Nanobody mutants against an MBG domain-containing protein

The target is an MBG domain-containing protein from Flavobacterium flabelliforme, possibly a single domain of it: STTDALLTVTPKAINVSVVADNKTKVYGDANPVLTAVVTGTVNGDVIDYTLSTTATTTSAVGSYPIAVALGSNPNYTISTTDALLMVTPKAINVS

The starting binder is a nanobody, numbered sequentially along its chain, as is the target: QVQLQESGGGLVQAGGSLRLSCAASGNISSLDLAGWYRQAPGKEREFVAAILKNGRADYADSVKGRFTISRDNAKNTVYLQMNSLKPEDTAVYYCASGEWKYWGQGTQVTVSS

The two are predicted to dock like this:
């Protein structure tokens, strides 16, 4: 674009959200597969992001963060929403 | 180090309500994940609820639908609204943060039948 106002105006960033899903597991289990819902993309674009949690197999009963980390996504303005992984007590048989 | 101070405990009849507060000072970054645990006499400490800075929350099954965790980020304060209280909710309630590294002193909640 050189002189067209539609082409010379700063393009609006396309708004995308990446919302991580809450998860649960029993103490001692491996972490579940982490997932997120991505909305607002166009042209079938894939958003570059990763999900991680600080919970491990030995994490005590309670909740732990599931964090969204963005990679490079130059055509989008992205909001992220972290989630929780709840570790629940393990039932044991006492006899 | 963060300092956590609970308040709002007390004696209440079954079916009643209480609101607990947890005020934080010092290194408040640990409040990115905060929550409540409880311990009844003779029992293990039990997870109650947790909340992220963004407001997303989780609840133990035993309190879902009755308790609500919330936060005021401007005041560095986390709340637990406890409705429809039952005698089995009687416990010392602890505020915790920093992925459960930091703990308050606890506040007693007693629910009479």
């Amino acid at each position: 674009s050189t002189t067209d106002a539609l082409l010379t105006v700063t393009p609006k960033a396309i708004n995308v959200s990446v919302v991580a899903d809450n998860k649960t597991k029993v103490y001692g289990d491996a972490n579940p597969v982490l997932t997120a819902v991505v909305t607002g993309t166009v042209n079938g674009d894939v958003i570059d992001y990763t999900l991680s949690t600080t919970a491990t197999t030995t994490s005590a009963v309670g909740s732990y963060p599931i964090a969204v980390a963005l990679g490079s996504n130059p055509n989008y303005t992205i909001s992220t929403t972290d989630a929780l992984l709840m570790v629940t007590p393990k039932a044991i048989n006492v006899s | 180090q963060v300092q956590l101070q609970e308040s709002g405990g007390g004696l209440v009849q079954a079916g009643g309500s209480l609101r607990l507060s947890c005020a934080a000072s010092g290194n408040i970054s640990s409040l990115d994940l905060a929550g409540w645990y409880r311990q009844a006499p003779g029992k293990e400490r039990e997870f109650v609820a947790a909340i992220l800075k963004n407001g997303r929350a989780d609840y133990a099954d035993s309190v879902k639908g009755r308790f609500t965790i919330s936060r005021d980020n401007a005041k560095n304060t986390v709340y637990l609204q406890m409705n429809s209280l039952k005698p089995e909710d009687t416990a010392v309630y602890y505020c915790a943060s920093g992925e459960w590294k930091y703990w308050g002193q606890g506040t007693q909640v007693t629910v009479s039948s």

All structures and binding outcomes here are computed, and none has been measured.

The binder is first altered by replacing Asp58 with Ala in CDR2. Its predicted grip on the target is thereby greatly loosened. Asp58 lies against the target's Leu84 and Met86, whereas the mutant has no reliable docked position. Ala removes both reach and a polar group, and either could matter. The starting design remains the incumbent, the best design so far.

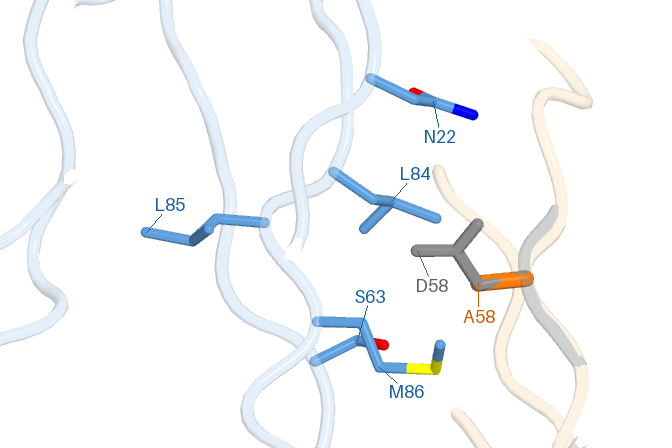
Asp58 to Ala, overlaid on the earlier pose near the target's Ser63, Leu84 and Met86, with the old side chain gray, the new one orange and target residues blue. Throughout, dashed lines are the polar contacts of just the one model drawn; the text counts only contacts that most of the models share.

The Asp58 to Phe mutant is built from the incumbent. It is predicted to be by far the weaker binder and is dropped. An aromatic ring might seem suited to the target's Leu84 and Met86, but no convincing complex emerges. Since both Ala and Phe fail, the site may need the size or polarity of Asp.

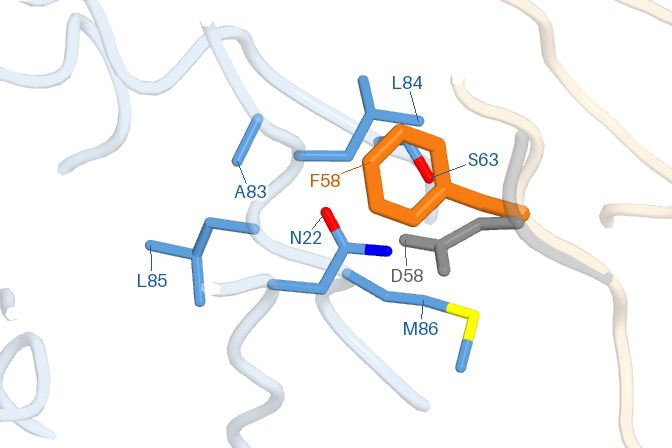
Asp58 to Phe, overlaid on the earlier pose near the target's Ser63, Leu84 and Met86.

If the binder is given Arg56 to Tyr and Tyr59 to Gly, both in CDR2, it is expected to bind much worse. Arg56 hydrogen bonds to the target backbone at Ala20 and Asp82 and rests on Thr81 and Ala83, while Tyr59 only grazes Met86. Tyr could hardly reproduce those bonds, and Gly may loosen the binder's own strand. The mutant's placement is uncertain, so the causes cannot be separated. Neither replacement is kept.

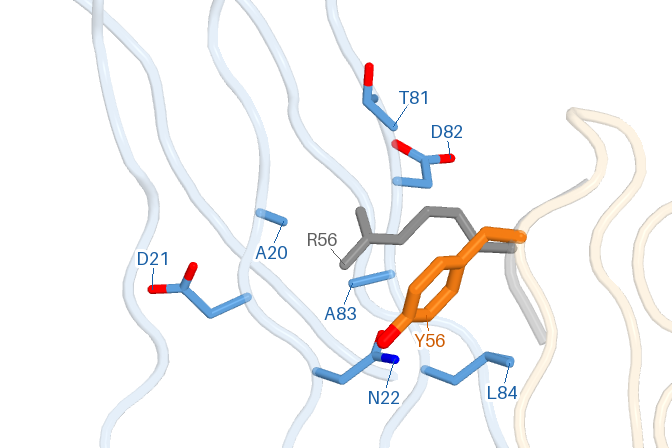
Arg56 to Tyr, overlaid on the earlier pose near the target's Ala20, Thr81, Asp82 and Ala83.

Ala50 to Leu with Asn54 to Ser, again in CDR2, leaves the modelled hold on the target far looser than the incumbent's. Ala50 sits just at contact distance from the target's Ser63 and Leu84, and Asn54 hydrogen bonds to the backbone of Asp82. Leu may crowd the interface and Ser may fall short of the bond, but no dependable pose shows which. The pair is set aside.

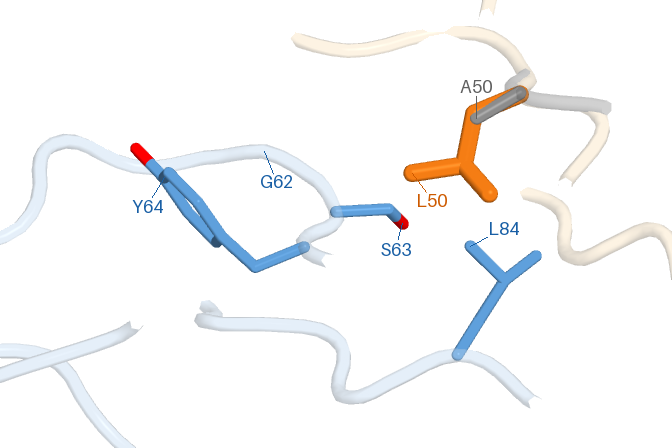
Ala50 to Leu, overlaid on the earlier pose near the target's Ser63 and Leu84.

For predicted binding, Ala50 to Ser alone is very harmful. The mutant no longer docks with any certainty, although it only adds a hydroxyl near the target's Ser63 and Leu84. Burying that group without a partner could be costly, but the light contacts of Ala do not explain so large a loss. Ala50 stays.

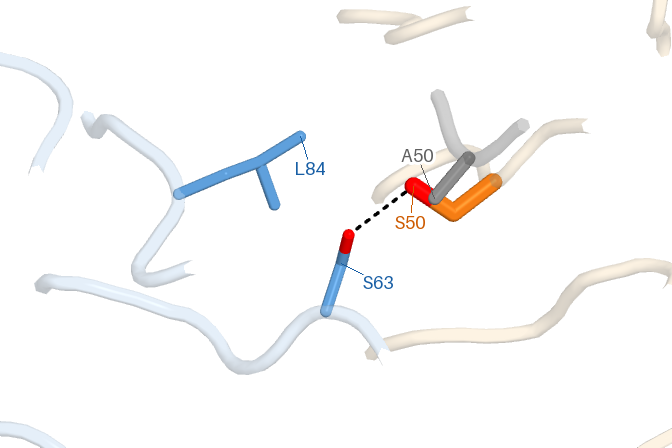
Ala50 to Ser, with the target's Ser63 and Leu84.

With Ala50 to Ile, computed binding deteriorates sharply against the incumbent. Ile keeps the position nonpolar, yet the complex is again unresolved. The space beside the target's Ser63 and Leu84 may be too tight for a branched side chain, and the mutant is discarded.

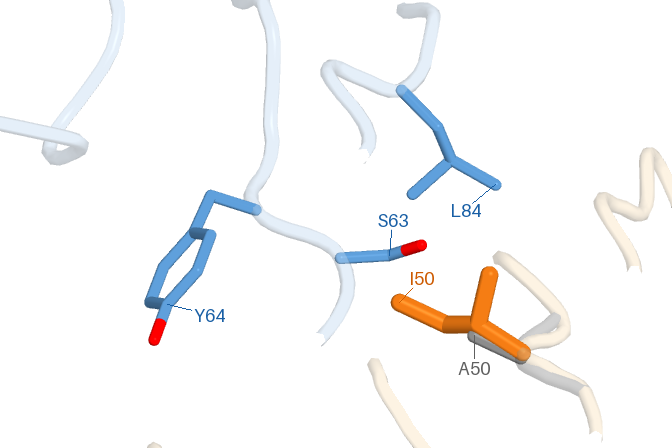
Ala50 to Ile, overlaid on the earlier pose near the target's Ser63, Tyr64 and Leu84.

The binder is next altered by Leu33 to Arg in CDR1. Its predicted grip is much weakened. Leu33 rests against the target's Tyr64, and with Arg no credible binding arrangement is found. A long, charged side chain is probably ill suited to this largely nonpolar patch, so Leu33 is retained.

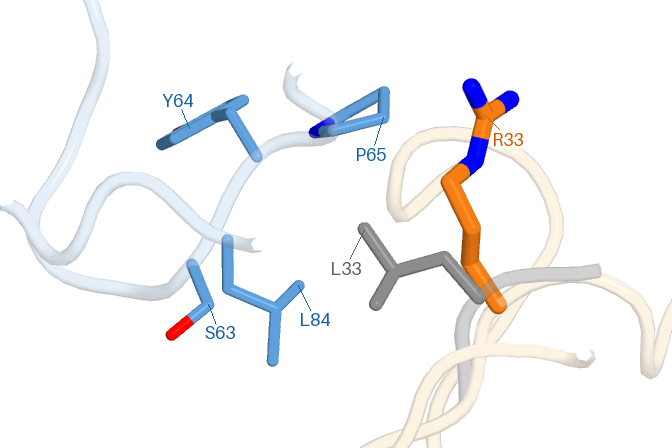
Leu33 to Arg, overlaid on the earlier pose near the target's Tyr64, Pro65 and Leu84.

The Ala50 to His mutant, built from the same incumbent, is modelled as a far weaker binder and is not kept. It too lacks a trustworthy pose against the target's Ser63 and Leu84. With Ser, Ile and His each failing alone, the position appears to need a residue that is both small and nonpolar.

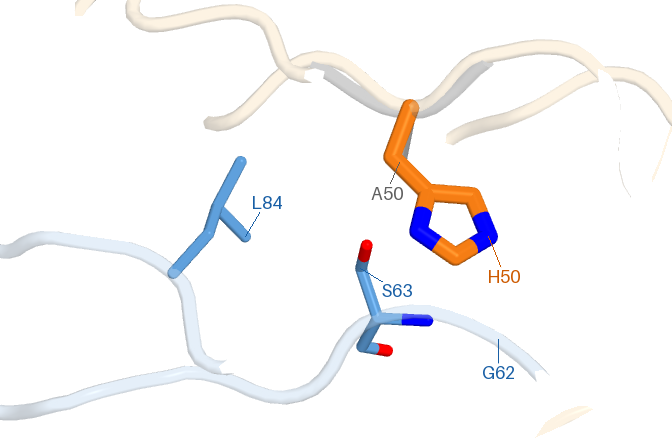
Ala50 to His, overlaid on the earlier pose near the target's Gly62, Ser63 and Leu84.

Given Leu33 to Phe, the binder is expected to bind the target better. Where Leu reaches only the target's Tyr64, Phe also covers Ser63, Pro65 and Leu84, and the binder's Asp58 comes to rest on Ser63. There are costs: framework Tyr37 loses its hydrogen bond to the backbone of the target's Val61, and Trp100 loses its backbone bond and packing at Ser63. The broad, flat ring seems to outweigh these losses. This mutant becomes the incumbent.

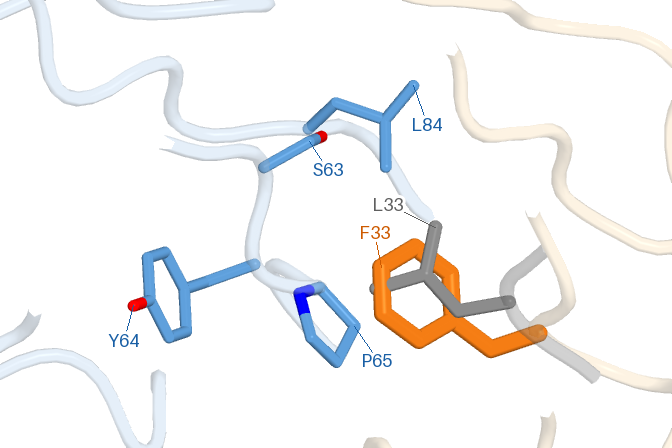
Leu33 to Phe, with the target's Ser63, Tyr64, Pro65 and Leu84.

Glu99 to Gly in CDR3 leaves the predicted hold far looser than the new incumbent's. Glu99 hydrogen bonds to the target's Thr54 and packs against Thr54 and Pro65, while Gly makes no lasting contact. Removing the side chain probably uncovers this patch and may also make the loop more flexible. Glu99 stays.

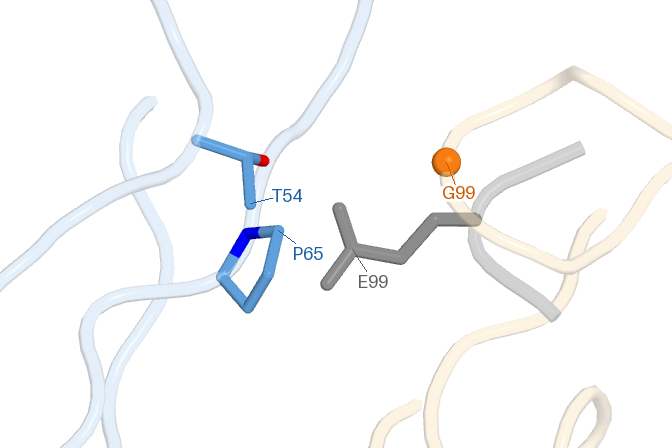
Glu99 to Gly, with the target's Thr54 and Pro65.

For modelled binding, Trp100 to Tyr in CDR3 is beneficial. In the incumbent, Trp100 only brushes the target's Ser63 and Tyr64. Tyr settles against Tyr64 and restores a hydrogen bond to the Ser63 backbone, so the smaller ring with its hydroxyl seems to fit better alongside Phe33. The incumbent now carries Phe33 and Tyr100.

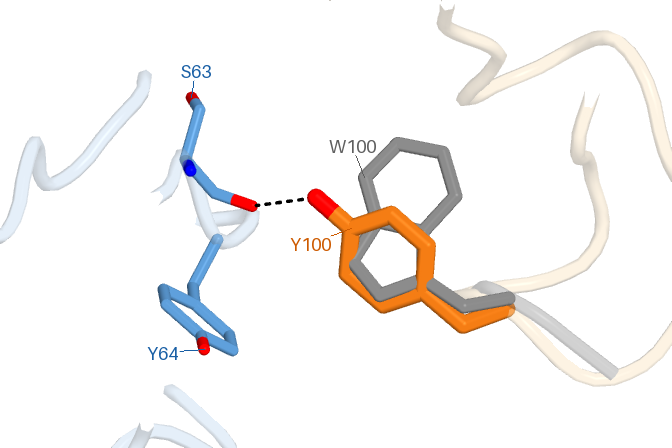
Trp100 to Tyr, with the target's Ser63 and Tyr64.

With Phe33 returned to Leu, predicted binding falls far below the incumbent's. Phe here spans the target's Ser63, Pro65 and Leu84, and Leu retreats to Tyr64 alone. The binder's Arg56 also comes away from the target's Asn22, and its Asp58 from Ser63. Tyr100 apparently cannot make up for the missing ring, and Phe33 is kept.

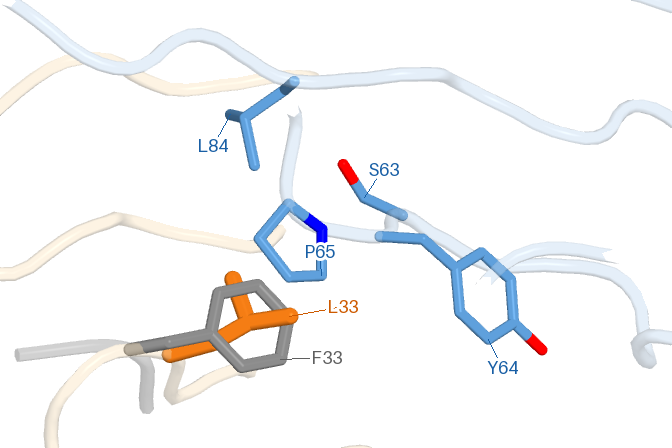
Phe33 to Leu, with the target's Ser63, Tyr64, Pro65 and Leu84.

The binder is altered by Leu52 to Tyr and Asp58 to Thr, both in CDR2. Its computed grip is greatly loosened. Leu52 lies across the target's Asp82, Ala83 and Leu84, and Asp58 now hydrogen bonds to Ser63 as well as packing on Ser63, Leu84 and Met86. The mutant finds no secure position. Tyr may be too bulky and Thr too short, but neither can be blamed alone, and both are dropped.

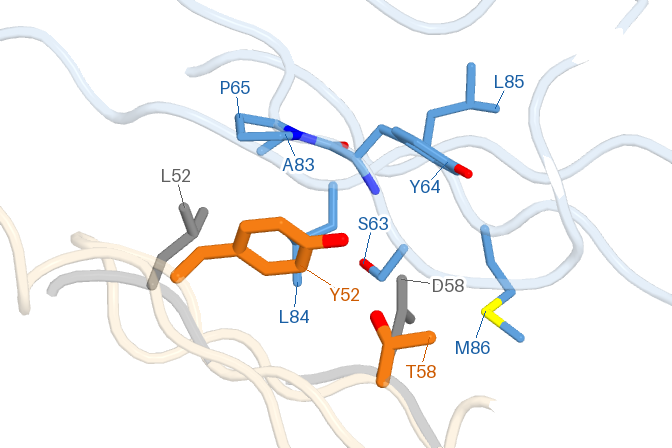
Leu52 to Tyr and Asp58 to Thr, overlaid on the earlier pose near the target's Ser63, Ala83, Leu84 and Met86.

A mutant combining Phe33 to Leu with Ala57 to Thr in CDR2 is built from the incumbent. It is predicted to be much the weaker binder. Ala57 scarcely meets the target's Leu84, whereas Thr57 forms a hydrogen bond to Asn22 through its own backbone. Leu33 again reaches only Tyr64, with the same losses at the binder's Arg56 and Asp58. Since Leu33 alone causes a large drop, it probably accounts for this one, and the new bond does not rescue it. The incumbent stands.

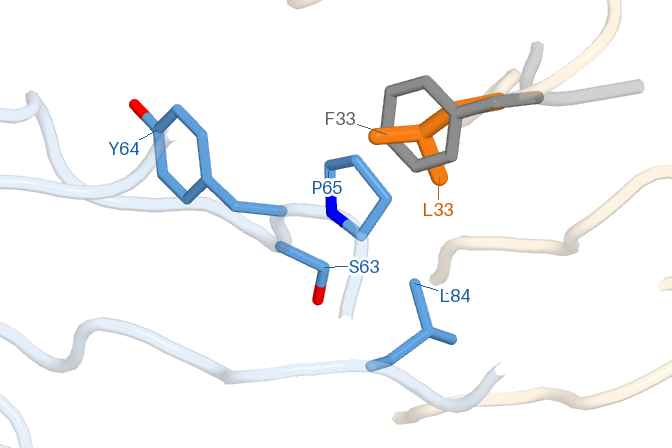
Phe33 to Leu in the double mutant, with the target's Ser63, Tyr64, Pro65 and Leu84.

If the binder is given Leu52 to Val and Tyr100 to Phe, it is expected to bind far worse. Val keeps contact with the target's Asp82 and Leu84 and trades Ala83 for Pro65. Phe100 still lies against Tyr64 but, lacking the hydroxyl, makes no bond to the Ser63 backbone. Elsewhere the binder's Asn54 gains contact with Thr81 and its Arg56 leaves Asn22. The lost bond is a plausible cause, though Val may contribute. Neither replacement is carried forward.

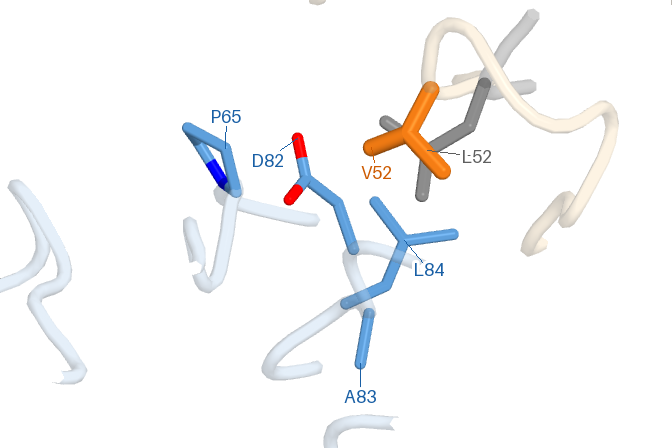
Leu52 to Val, with the target's Pro65, Asp82, Ala83 and Leu84.

Leu52 to Asn with Glu99 to Val leaves the predicted hold tighter than the incumbent's. Asn52 gives up Leu's packing on the target's Asp82 and Ala83, keeps Leu84, and hydrogen bonds to the Asp82 backbone. Val99 loses Glu's bond to Thr54 but packs against both Thr54 and Pro65. Nearby, the binder's Lys53 forms a salt bridge with Asp82, its Asn54 meets Thr81, and its Arg56 shifts from Asn22 and Ala83 onto Leu84. The added polar contacts at Asp82 may help, but neither replacement can be credited alone. Set beside the Gly result, Val suggests that position 99 needs a packing side chain more than a hydrogen bond. Both replacements join the incumbent.

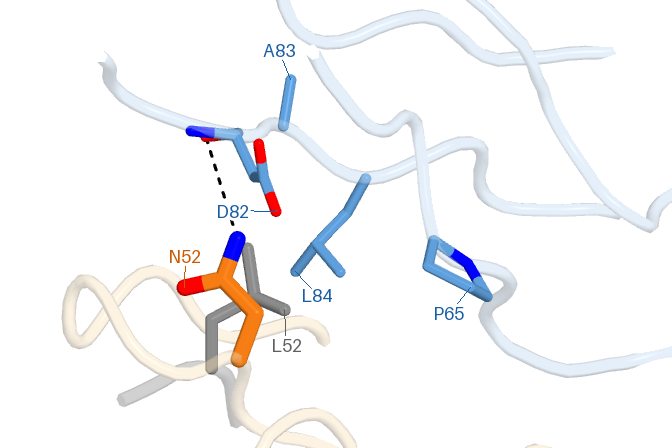
Leu52 to Asn, with the target's Pro65, Asp82, Ala83 and Leu84.

For computed binding, Ser30 to His in CDR1 with Gly55 to Asp in CDR2 is of little consequence. Neither position makes a persistent contact with the target before or after, which probably explains the tolerance. The incumbent is unchanged.

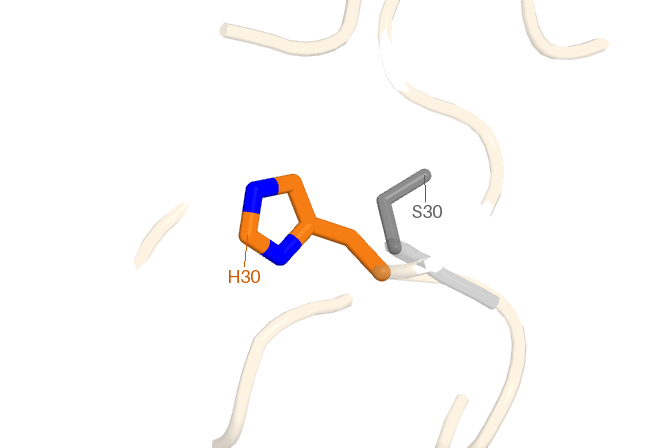
Ser30 to His, with no target residue close enough to be drawn.

With Ala57 to Val, predicted binding holds about steady against the incumbent. Val, like Ala, only skims the target's Leu84, so its extra bulk seems to find nothing to pack against. Ala57 stays.

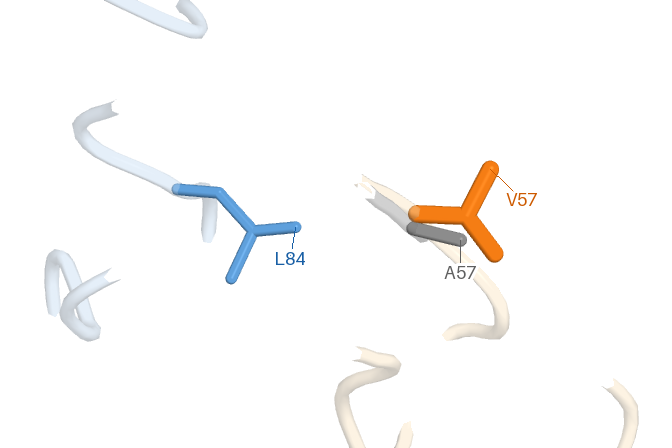
Ala57 to Val, with the target's Leu84.

The best design overall carries Leu33 to Phe, Leu52 to Asn, Glu99 to Val and Trp100 to Tyr. It is predicted to bind far better than the starting design, and its interface is modelled with confidence.

Its sequence is: QVQLQESGGGLVQAGGSLRLSCAASGNISSLDFAGWYRQAPGKEREFVAAINKNGRADYADSVKGRFTISRDNAKNTVYLQMNSLKPEDTAVYYCASGVYKYWGQGTQVTVSS

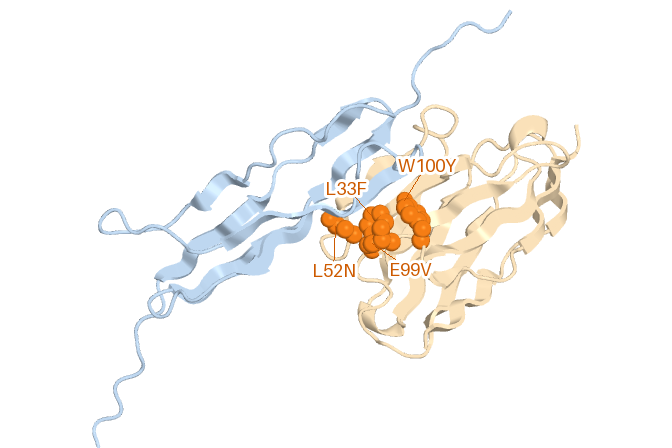
The whole final complex, with the target pale blue, the binder pale orange and the side chains that differ from the start as orange spheres.

For this target, the predictions favor a binder that covers the strand surface around Ser63, Tyr64, Pro65, Leu84 and Met86 and hydrogen bonds to the exposed backbone beside it. On the binder, that means an aromatic ring at position 33, Tyr at 100 to lie against the target's Tyr64 and bond to the Ser63 backbone, and a packing side chain such as Val at 99 over Thr54 and Pro65. Framework Phe47, never varied, covers the target's Gly62, Ser63 and Met86.

In CDR2, the predictions favor a polar cluster around the target's Asp82. The binder's Asn52, Asn54 and Arg56 bond to its backbone, Lys53 pairs with its charge, and Arg56 also reaches the backbone of Ala20. Position 58 is best left as Asp, bonded to the target's Ser63, and position 50 as Ala.

They disfavor Leu or Arg at binder position 33, larger or polar residues at 50, Ala or Phe at 58, and Gly at 99. Tyr or Val at 52, Ser at 54, Tyr at 56, Thr at 58, Gly at 59 and Phe at 100 are suspect, though each fares poorly only as part of a pair. His30 with Asp55, or Val57 alone, is tolerated without predicted gain.